Student: Which surface of the target, a response regulator receiver protein from Hyphomicrobiales, does this 63-residue minibinder cover? Here are the sequences.

Target: MQIGVDNDRRVENKRVFVIDNDGVTGSILQFMLEDHNETHEFASVQEAFDSSEKVVYGKTEKSVPNLLIVGVNILEEKGPDVLKEISAKFPEAKIVVLADNAENEFAKQALAKGGGAHGILTKPLTVEVVRRKVDMLLGRLKSEFVQLTDFSF

Starting binder: MSERERNEKMLRVLIKAVEGVDEGWFDKENVLQIIKTLKERAEEDGYDDIVKELEELLKELNS

Here is the predicted structure of the unmutated complex.
Amino acid sequence: MQIGVDNDRRVENKRVFVIDNDGVTGSILQFMLEDHNETHEFASVQEAFDSSEKVVYGKTEKSVPNLLIVGVNILEEKGPDVLKEISAKFPEAKIVVLADNAENEFAKQALAKGGGAHGILTKPLTVEVVRRKVDMLLGRLKSEFVQLTDFSF
Amino acid sequence: MSERERNEKMLRVLIKAVEGVDEGWFDKENVLQIIKTLKERAEEDGYDDIVKELEELLKELNS
Repeated sequence: MQIGVDNDRRVENKRVFVIDNDGVTGSILQFMLEDHNETHEFASVQEAFDSSEKVVYGKTEKSVPNLLIVGVNILEEKGPDVLKEISAKFPEAKIVVLADNAENEFAKQALAKGGGAHGILTKPLTVEVVRRKVDMLLGRLKSEFVQLTDFSF
Repeated sequence: MSERERNEKMLRVLIKAVEGVDEGWFDKENVLQIIKTLKERAEEDGYDDIVKELEELLKELNS
């Protein structure tokens, strides 16, 4: 643990939920993002919803995400209306669809007007592209606002 | 989950990610960097067995 590196800046308590039934992809994304985001991975939408409202000592603790990365396999499994369910649960969150390529029909539908997604990530995944997309959607400026430790991965 | 358990999970993920480089899912240079970063963390924490496995993974990816 580096002492003092992040203490002089207000670390934004920004939460990123990754929902993808492919655990390899989810874990890679979490590793790419965890230095500057509170990142959680889930295999399903229900797990993400459950985690956002955990009951601890009889009290509901809310962990509301600021951004969700939703694998296109979730849209294929549950149908594209799942993004409306996510938006209803987290109305202030941004939604990024992760697709194998830009021509994926579920991703295109999600990005269309009324589809629910605010952006797309396509494979192959790179640290630079993933972090830039997340930072842009979270309203951050480029890396000079972020601590020096987050430009390597 | 303990730090050791997190490292072991990530090692298993990286083994599969190396296969994903050949399939075009992940960028080779980024997977290399992630492996190296995890190896450095495991060295600092004294997980010598995990370090050895990460070294083997680096050889595989560079072969």

Tutor: The site centres on the target helix running through Val24, Ile28 and Phe31, and the neighbouring stretch from Lys123 to Val127. Every structure and effect on binding here comes from computation, not experiment. Each trial alters the best design so far, called the template.

Student: What comes of tryptophan in place of Val13, glutamine in place of Asn30 and methionine in place of Arg41?

Tutor: This is expected to be a weaker binder than the start, which remains the template. Neither design can be placed reliably on the target, so contacts offer no explanation.

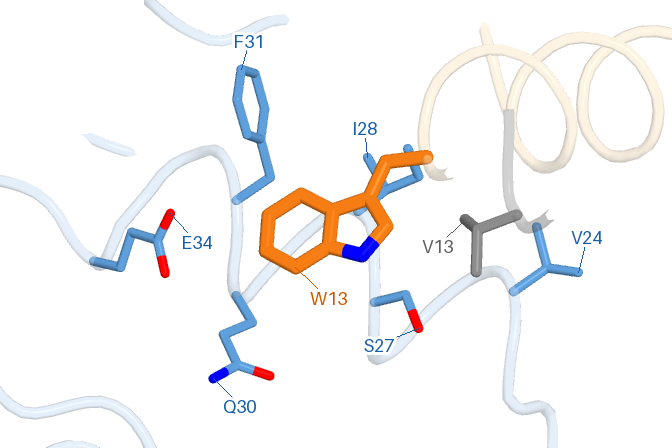
Tryptophan in place of Val13 near target Val24, Ser27 and Ile28, with the old side chain gray, the new orange and target residues blue. Each close-up shows one of several predicted models, with close polar atoms joined by dashes; the description keeps to bonds found in a majority of the models.

Student: And tyrosine in place of Asn30, in the binder's second helix?

Tutor: Predicted binding is about the same, so the template stays. How the binder sits is still uncertain.

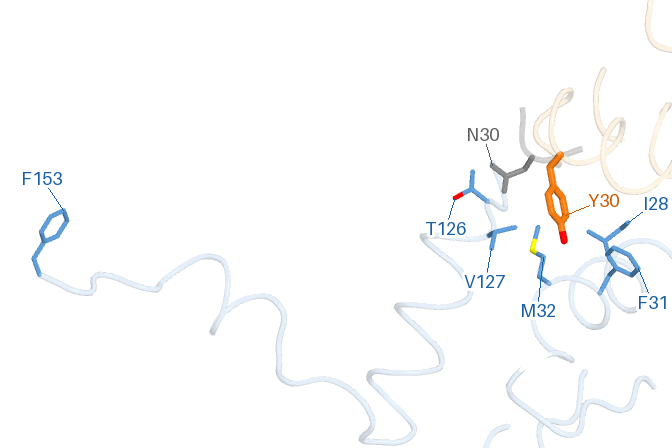
Tyrosine in place of Asn30, near target Met32, Thr126 and Val127.

Student: What about methionine in place of Ile34, one turn along?

Tutor: That is expected to be a stronger binder, and it becomes the template. The complex now has a credible arrangement, with binder Met34 against target Ile28, Phe31 and Met32. A flexible, unbranched side chain probably fits this hydrophobic patch better than isoleucine does.

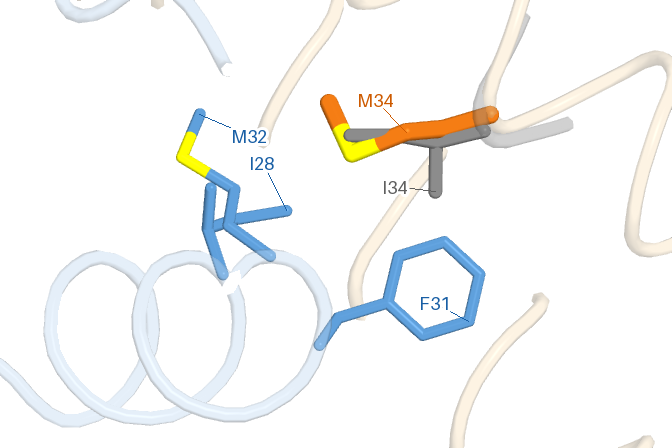
Methionine in place of Ile34, with target Ile28, Phe31 and Met32.

Student: How does methionine in place of Arg41 fare alone?

Tutor: A weaker binder is expected, so Arg41 stays. This second-helix arginine only grazes target Phe31, yet without it the binder's placement becomes uncertain. Its charge may suit the target's nearby Glu34 and Asp35, though this template shows no such pairing.

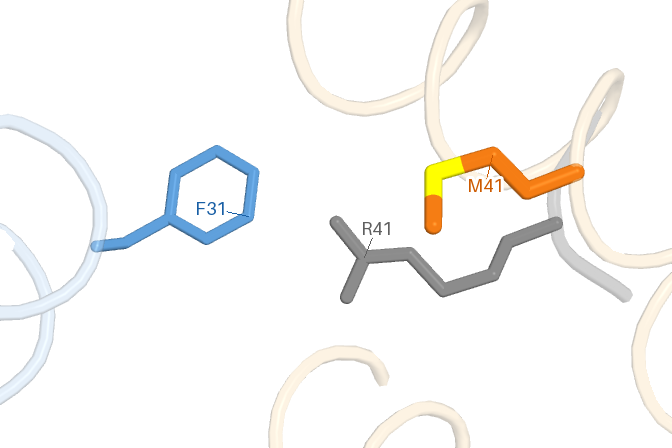
Methionine in place of Arg41, with target Phe31.

Student: What does tryptophan in place of Phe26 do, in the loop between the binder's first two helices?

Tutor: It is expected to bind about equally well and is not kept. Phenylalanine meets target Val24, Ile28 and Leu125, while tryptophan trades Val24 for Thr25 and Met32. Binder Met10 also replaces Ala17 against target Ile28, so gains and losses may cancel.

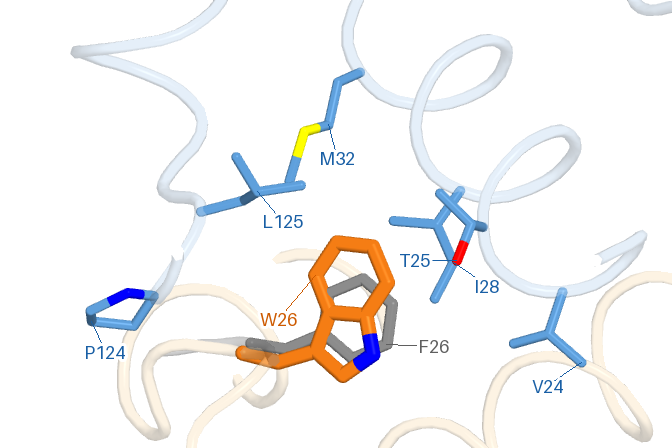
Tryptophan in place of Phe26, with target Thr25, Ile28, Met32 and Leu125.

Student: And glutamine in place of Gly24, in the same loop?

Tutor: The prediction is a weaker binder, so glycine remains. Either residue only brushes target Lys123 and Pro124. Despite some new packing nearby, binder Ala17 leaves target Ile28, and binder Asp27 loses its backbone hydrogen bond with target Leu125 and its packing against Thr126. Glycine may permit a loop shape that glutamine strains.

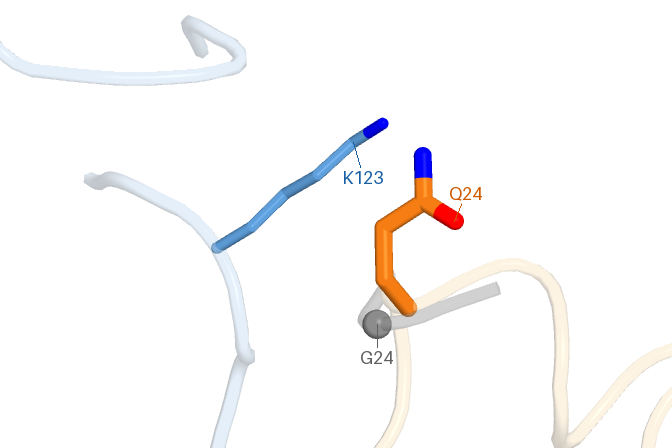
Glutamine in place of Gly24, with target Lys123.

Student: What about isoleucine in place of Lys16, in the first helix?

Tutor: It is expected to be a weaker binder and is dropped. Lysine lies against target Val24, whereas the variant has no dependable placement. Lysine's long hydrocarbon stem may reach where a shorter, branched side chain cannot.

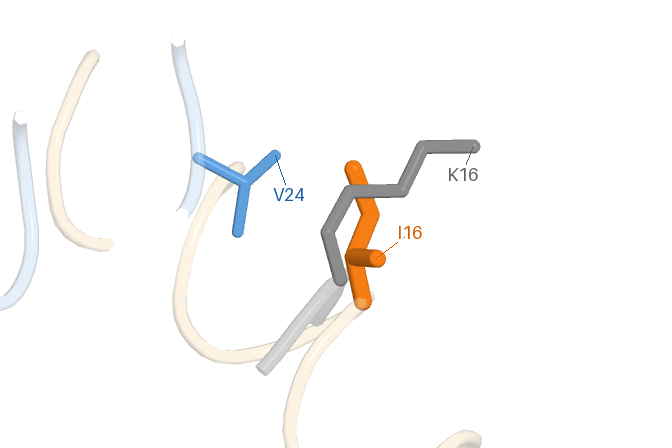
Isoleucine in place of Lys16, with target Val24.

Student: And phenylalanine in place of Leu14, in that helix?

Tutor: This is expected to be a far stronger binder, and it is the new template. Leucine scarcely reaches target Ile28, but the ring rests against both Ile28 and Phe31, plausibly filling spare room. Elsewhere, binder Val13 gains contact with target Val24, binder Trp25 with target Ala99, and binder Glu23 forms a backbone hydrogen bond to target Lys123.

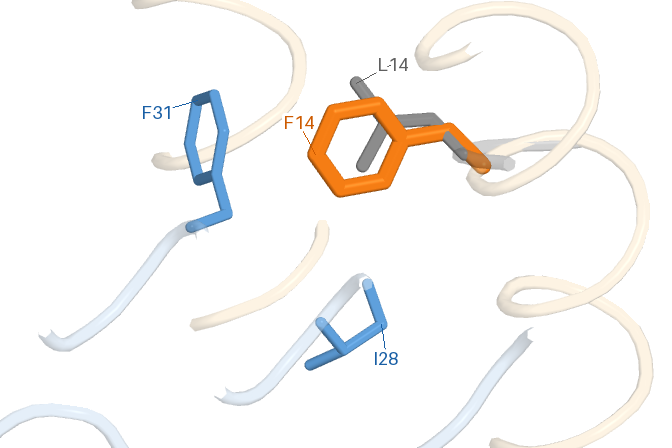
Phenylalanine in place of Leu14, with target Ile28 and Phe31.

Student: What follows from aspartate in place of Glu23 with asparagine in place of Phe26?

Tutor: A far weaker binder is expected, and neither is kept. Aspartate loses the bond to target Lys123, and small, polar asparagine gives up the ring's packing against target Ile28 and Leu125. Binder Trp25 also loses its backbone bond to that leucine, although binder Asn30 gains a bond there. The missing ring is a likely cause, but this trial cannot separate the substitutions.

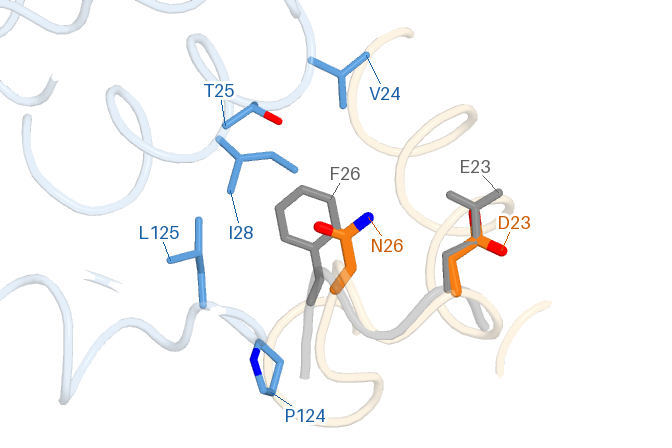
Asparagine in place of Phe26 and aspartate in place of Glu23, with target Ile28, Pro124 and Leu125.

Student: How about tyrosine in place of Lys16 and valine in place of Met34?

Tutor: Together they are expected to make a much weaker binder, so the template stands. Lysine covers target Val24, and methionine here spans target Ile28, Phe31, Met32 and Val127. The variant cannot be positioned with confidence. Valine may be too short for that patch, though tyrosine could share the blame.

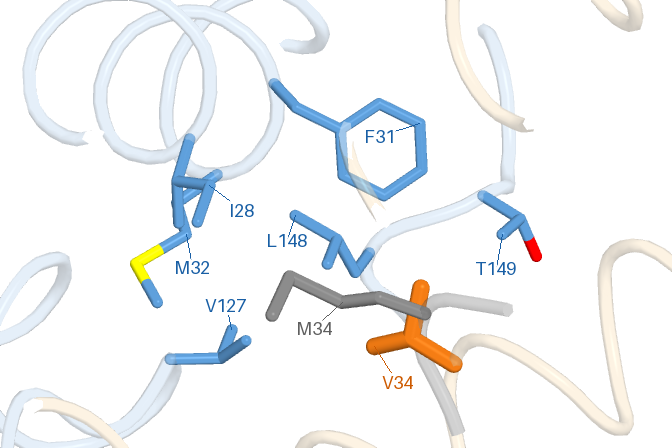
Valine in place of Met34, with target Ile28, Phe31, Met32 and Val127.

Student: What of leucine in place of Glu23, glutamate in place of Asp27 and tyrosine in place of Asn30?

Tutor: That design is expected to be a far weaker binder and is set aside. Leucine loses the bond to target Lys123. Tyrosine still touches target Thr126 but lacks asparagine's hydrogen bonds to Glu128 and the Val127 backbone. New packing, including glutamate against target Pro124, apparently cannot make up for these polar links.

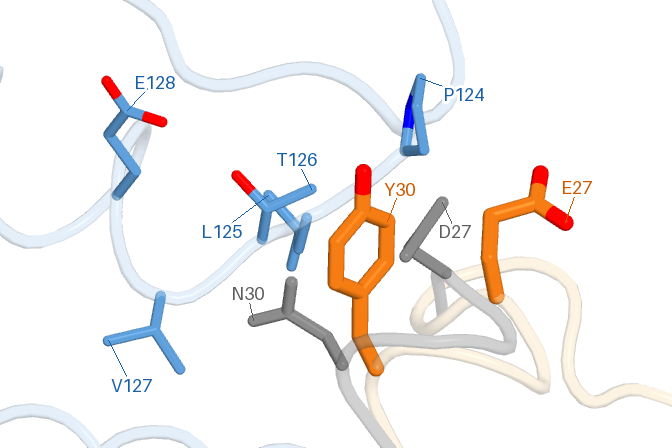
Tyrosine in place of Asn30 and glutamate in place of Asp27, with target Pro124 through Glu128.

Student: And asparagine in place of Asp27 with aspartate in place of Asn30?

Tutor: The pair is expected to give a stronger binder, and both enter the template. Binder Asn27 only skims target Thr126. Binder Asp30 keeps the hydrogen bond to target Val127's backbone but loses the one to Glu128, and some packing by binder Trp25 and Met34 goes too. A carboxylate may accept that backbone bond better, but the contacts do not explain the gain.

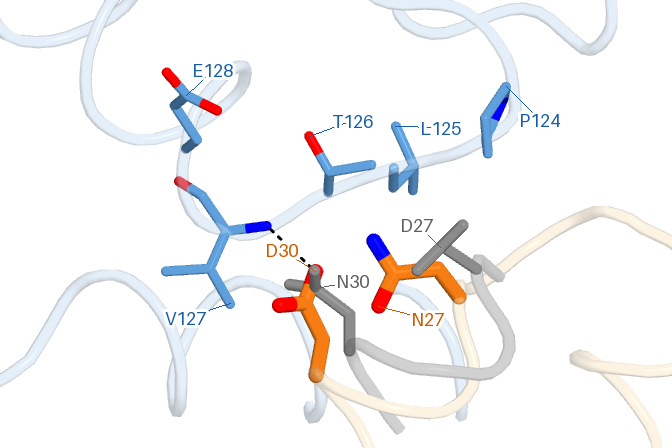
Aspartate in place of Asn30 and asparagine in place of Asp27, with target Thr126, Val127 and Glu128.

Student: What does tyrosine in place of Trp25 do to the loop?

Tutor: Expected binding hardly changes, so tryptophan stays. Tyrosine gives up packing against target Asp100 and Leu125 but retains the Lys123 contact and the backbone bond with Leu125. The larger ring therefore seems dispensable.

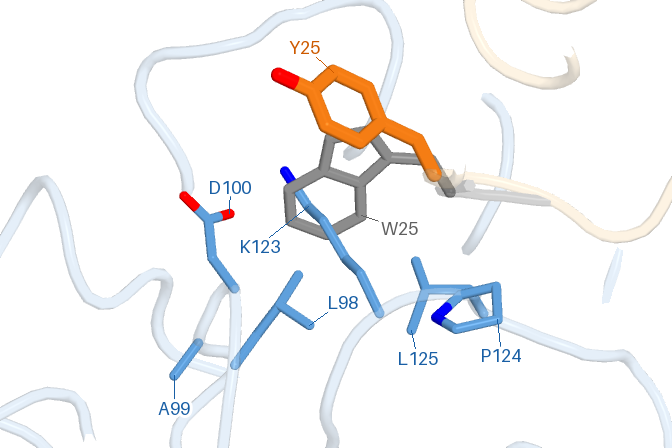
Tyrosine in place of Trp25, with target Asp100, Lys123 and Leu125.

Student: What about leucine in place of Lys9, tyrosine in place of Lys16 and tyrosine in place of Met34?

Tutor: A far weaker binder is predicted, and none carries forward. The original residues supply a salt bridge to target Glu41 and packing along the target helix, while the variant has no reliable arrangement. Lost charge pairing or crowding by the rings could each contribute.

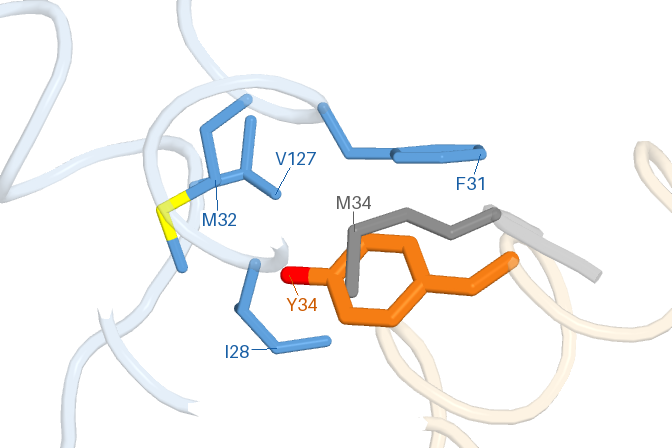
Tyrosine in place of Met34, with target Ile28, Phe31 and Met32.

Student: And threonine in place of Trp25, leucine in place of Asn27 and phenylalanine in place of Asp30?

Tutor: This is expected to be a much weaker binder, leaving the template unchanged. Phenylalanine spreads over target Ile28, Met32 and Leu125 through Val127, and leucine meets target Pro124. However, the hydrogen bonds from binder positions 25 and 30 to the target backbone both vanish. Extra hydrophobic contact seems a poor exchange for them.

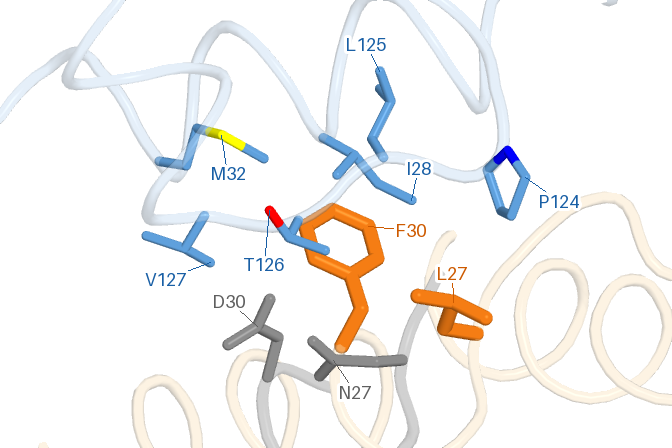
Phenylalanine in place of Asp30 and leucine in place of Asn27, with target Ile28, Pro124 and Val127.

Student: How does arginine in place of Met34 fare?

Tutor: It is expected to be a far weaker binder, so methionine stays. Packing against target Ile28, Phe31 and Met32 gives way to an uncertain placement. Arginine is also long and flexible, but burying its charge in that patch is probably costly.

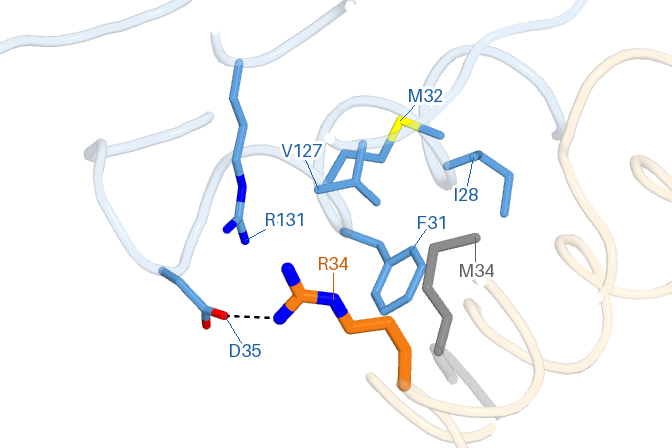
Arginine in place of Met34, with target Ile28, Phe31 and Met32.

Student: What about tyrosine in place of Phe26?

Tutor: Neither a stronger nor a weaker binder is expected, and the template holds. Both rings lie against target Ile28 and Leu125, so this position appears to have room for a hydroxyl.

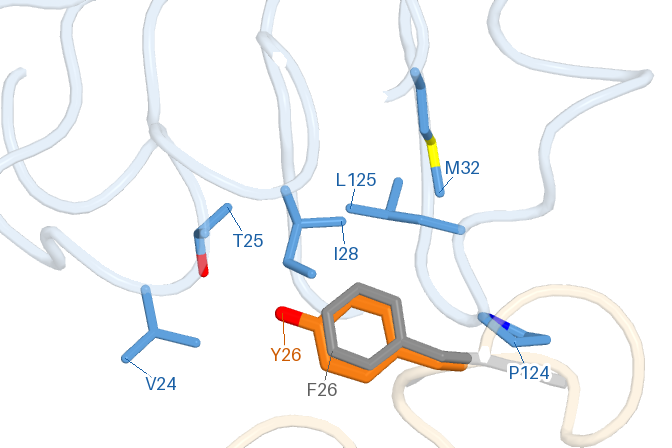
Tyrosine in place of Phe26, with target Ile28 and Leu125.

Student: And tyrosine in place of Phe14?

Tutor: Here a far weaker binder is expected, so phenylalanine is retained. Tyrosine keeps target Ile28 but loses Phe31. Binder Lys9, Val13 and Thr37 also lose their respective contacts with target Glu41, Val24 and Phe31. The hydroxyl may fit badly in these nonpolar surroundings and shift the binder.

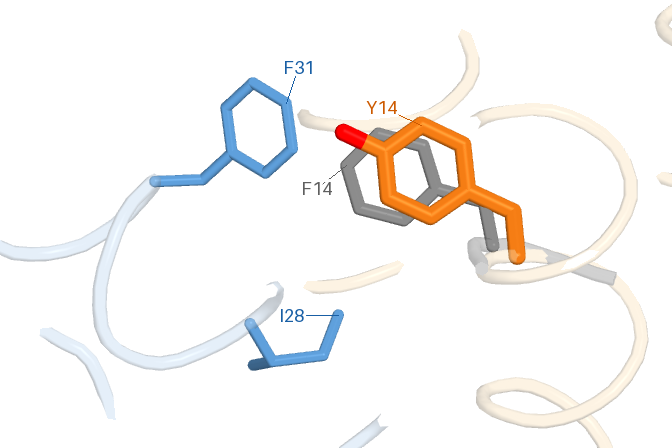
Tyrosine in place of Phe14, with target Ile28 and Phe31.

Student: What comes of glutamate in place of Trp25, valine in place of Asn27 and leucine in place of Asn62?

Tutor: The result is expected to be a stronger binder and becomes the template. Glutamate sheds tryptophan's packing against target Asp100 and Leu125, keeps the backbone bond with Leu125 and adds a salt bridge to Lys123, which loses its bond to binder Glu23. Valine settles against target Pro124 and Thr126, where asparagine made little contact. Binder Leu62, in the third helix, has no lasting contact with the target. The loop substitutions are the likelier contributors, but none is isolated.

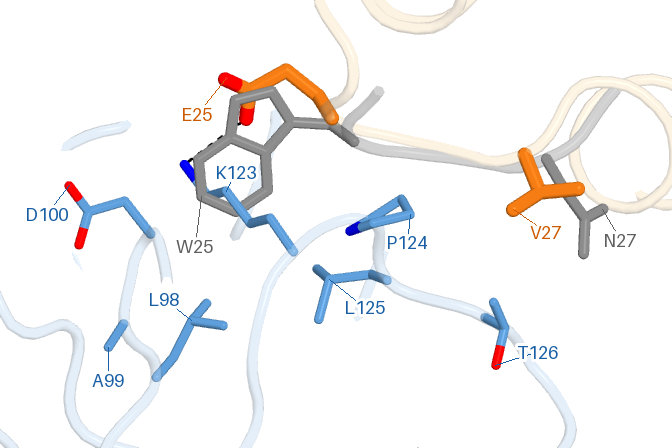
Glutamate in place of Trp25 and valine in place of Asn27, with target Lys123 through Thr126.

Student: Which design is best overall?

Tutor: That template, which has a confidently modelled interface and is expected to be a far stronger binder than the start. It carries the new Phe14, Glu25, Val27, Asp30, Met34 and Leu62.

Final binder: MSERERNEKMLRVFIKAVEGVDEGEFVKEDVLQMIKTLKERAEEDGYDDIVKELEELLKELLS

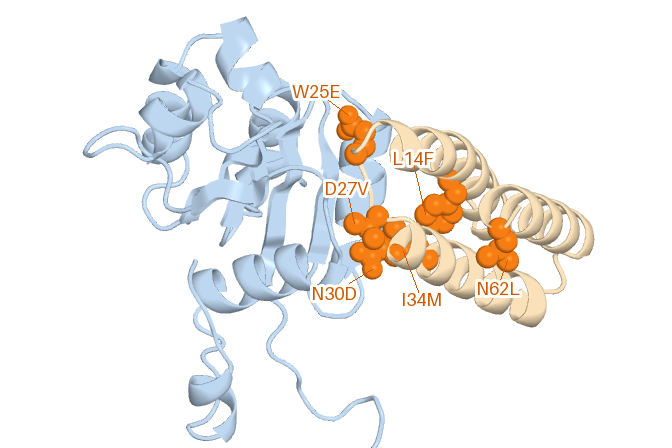
The whole final complex, with the target pale blue, the binder pale orange and side chains that differ from the start as orange spheres.

Student: So what does this target want from a binder?

Tutor: The predictions favor nonpolar side chains over target Ile28, Phe31 and Met32, especially phenylalanine at binder position 14 and methionine at 34. Binder position 26 accepts any of the three aromatic residues tried. Around this core, binder Lys16 covers target Val24, binder Lys9 pairs with target Glu41, and binder Arg41 with target Glu34 and Asp35.

They also favor hydrogen bonds to the backbone of target Leu125 and Val127, made by the binder's backbone at 25 and a small polar residue at 30. Glycine suits binder position 24, while support for Glu25, Val27 and Asp30 comes only from combined substitutions.

They argue against arginine or isoleucine at binder position 34, a hydroxyl on the ring at 14, hydrophobic replacements for Lys16 or Arg41, and added bulk that costs the hydrogen bonds to the target's backbone.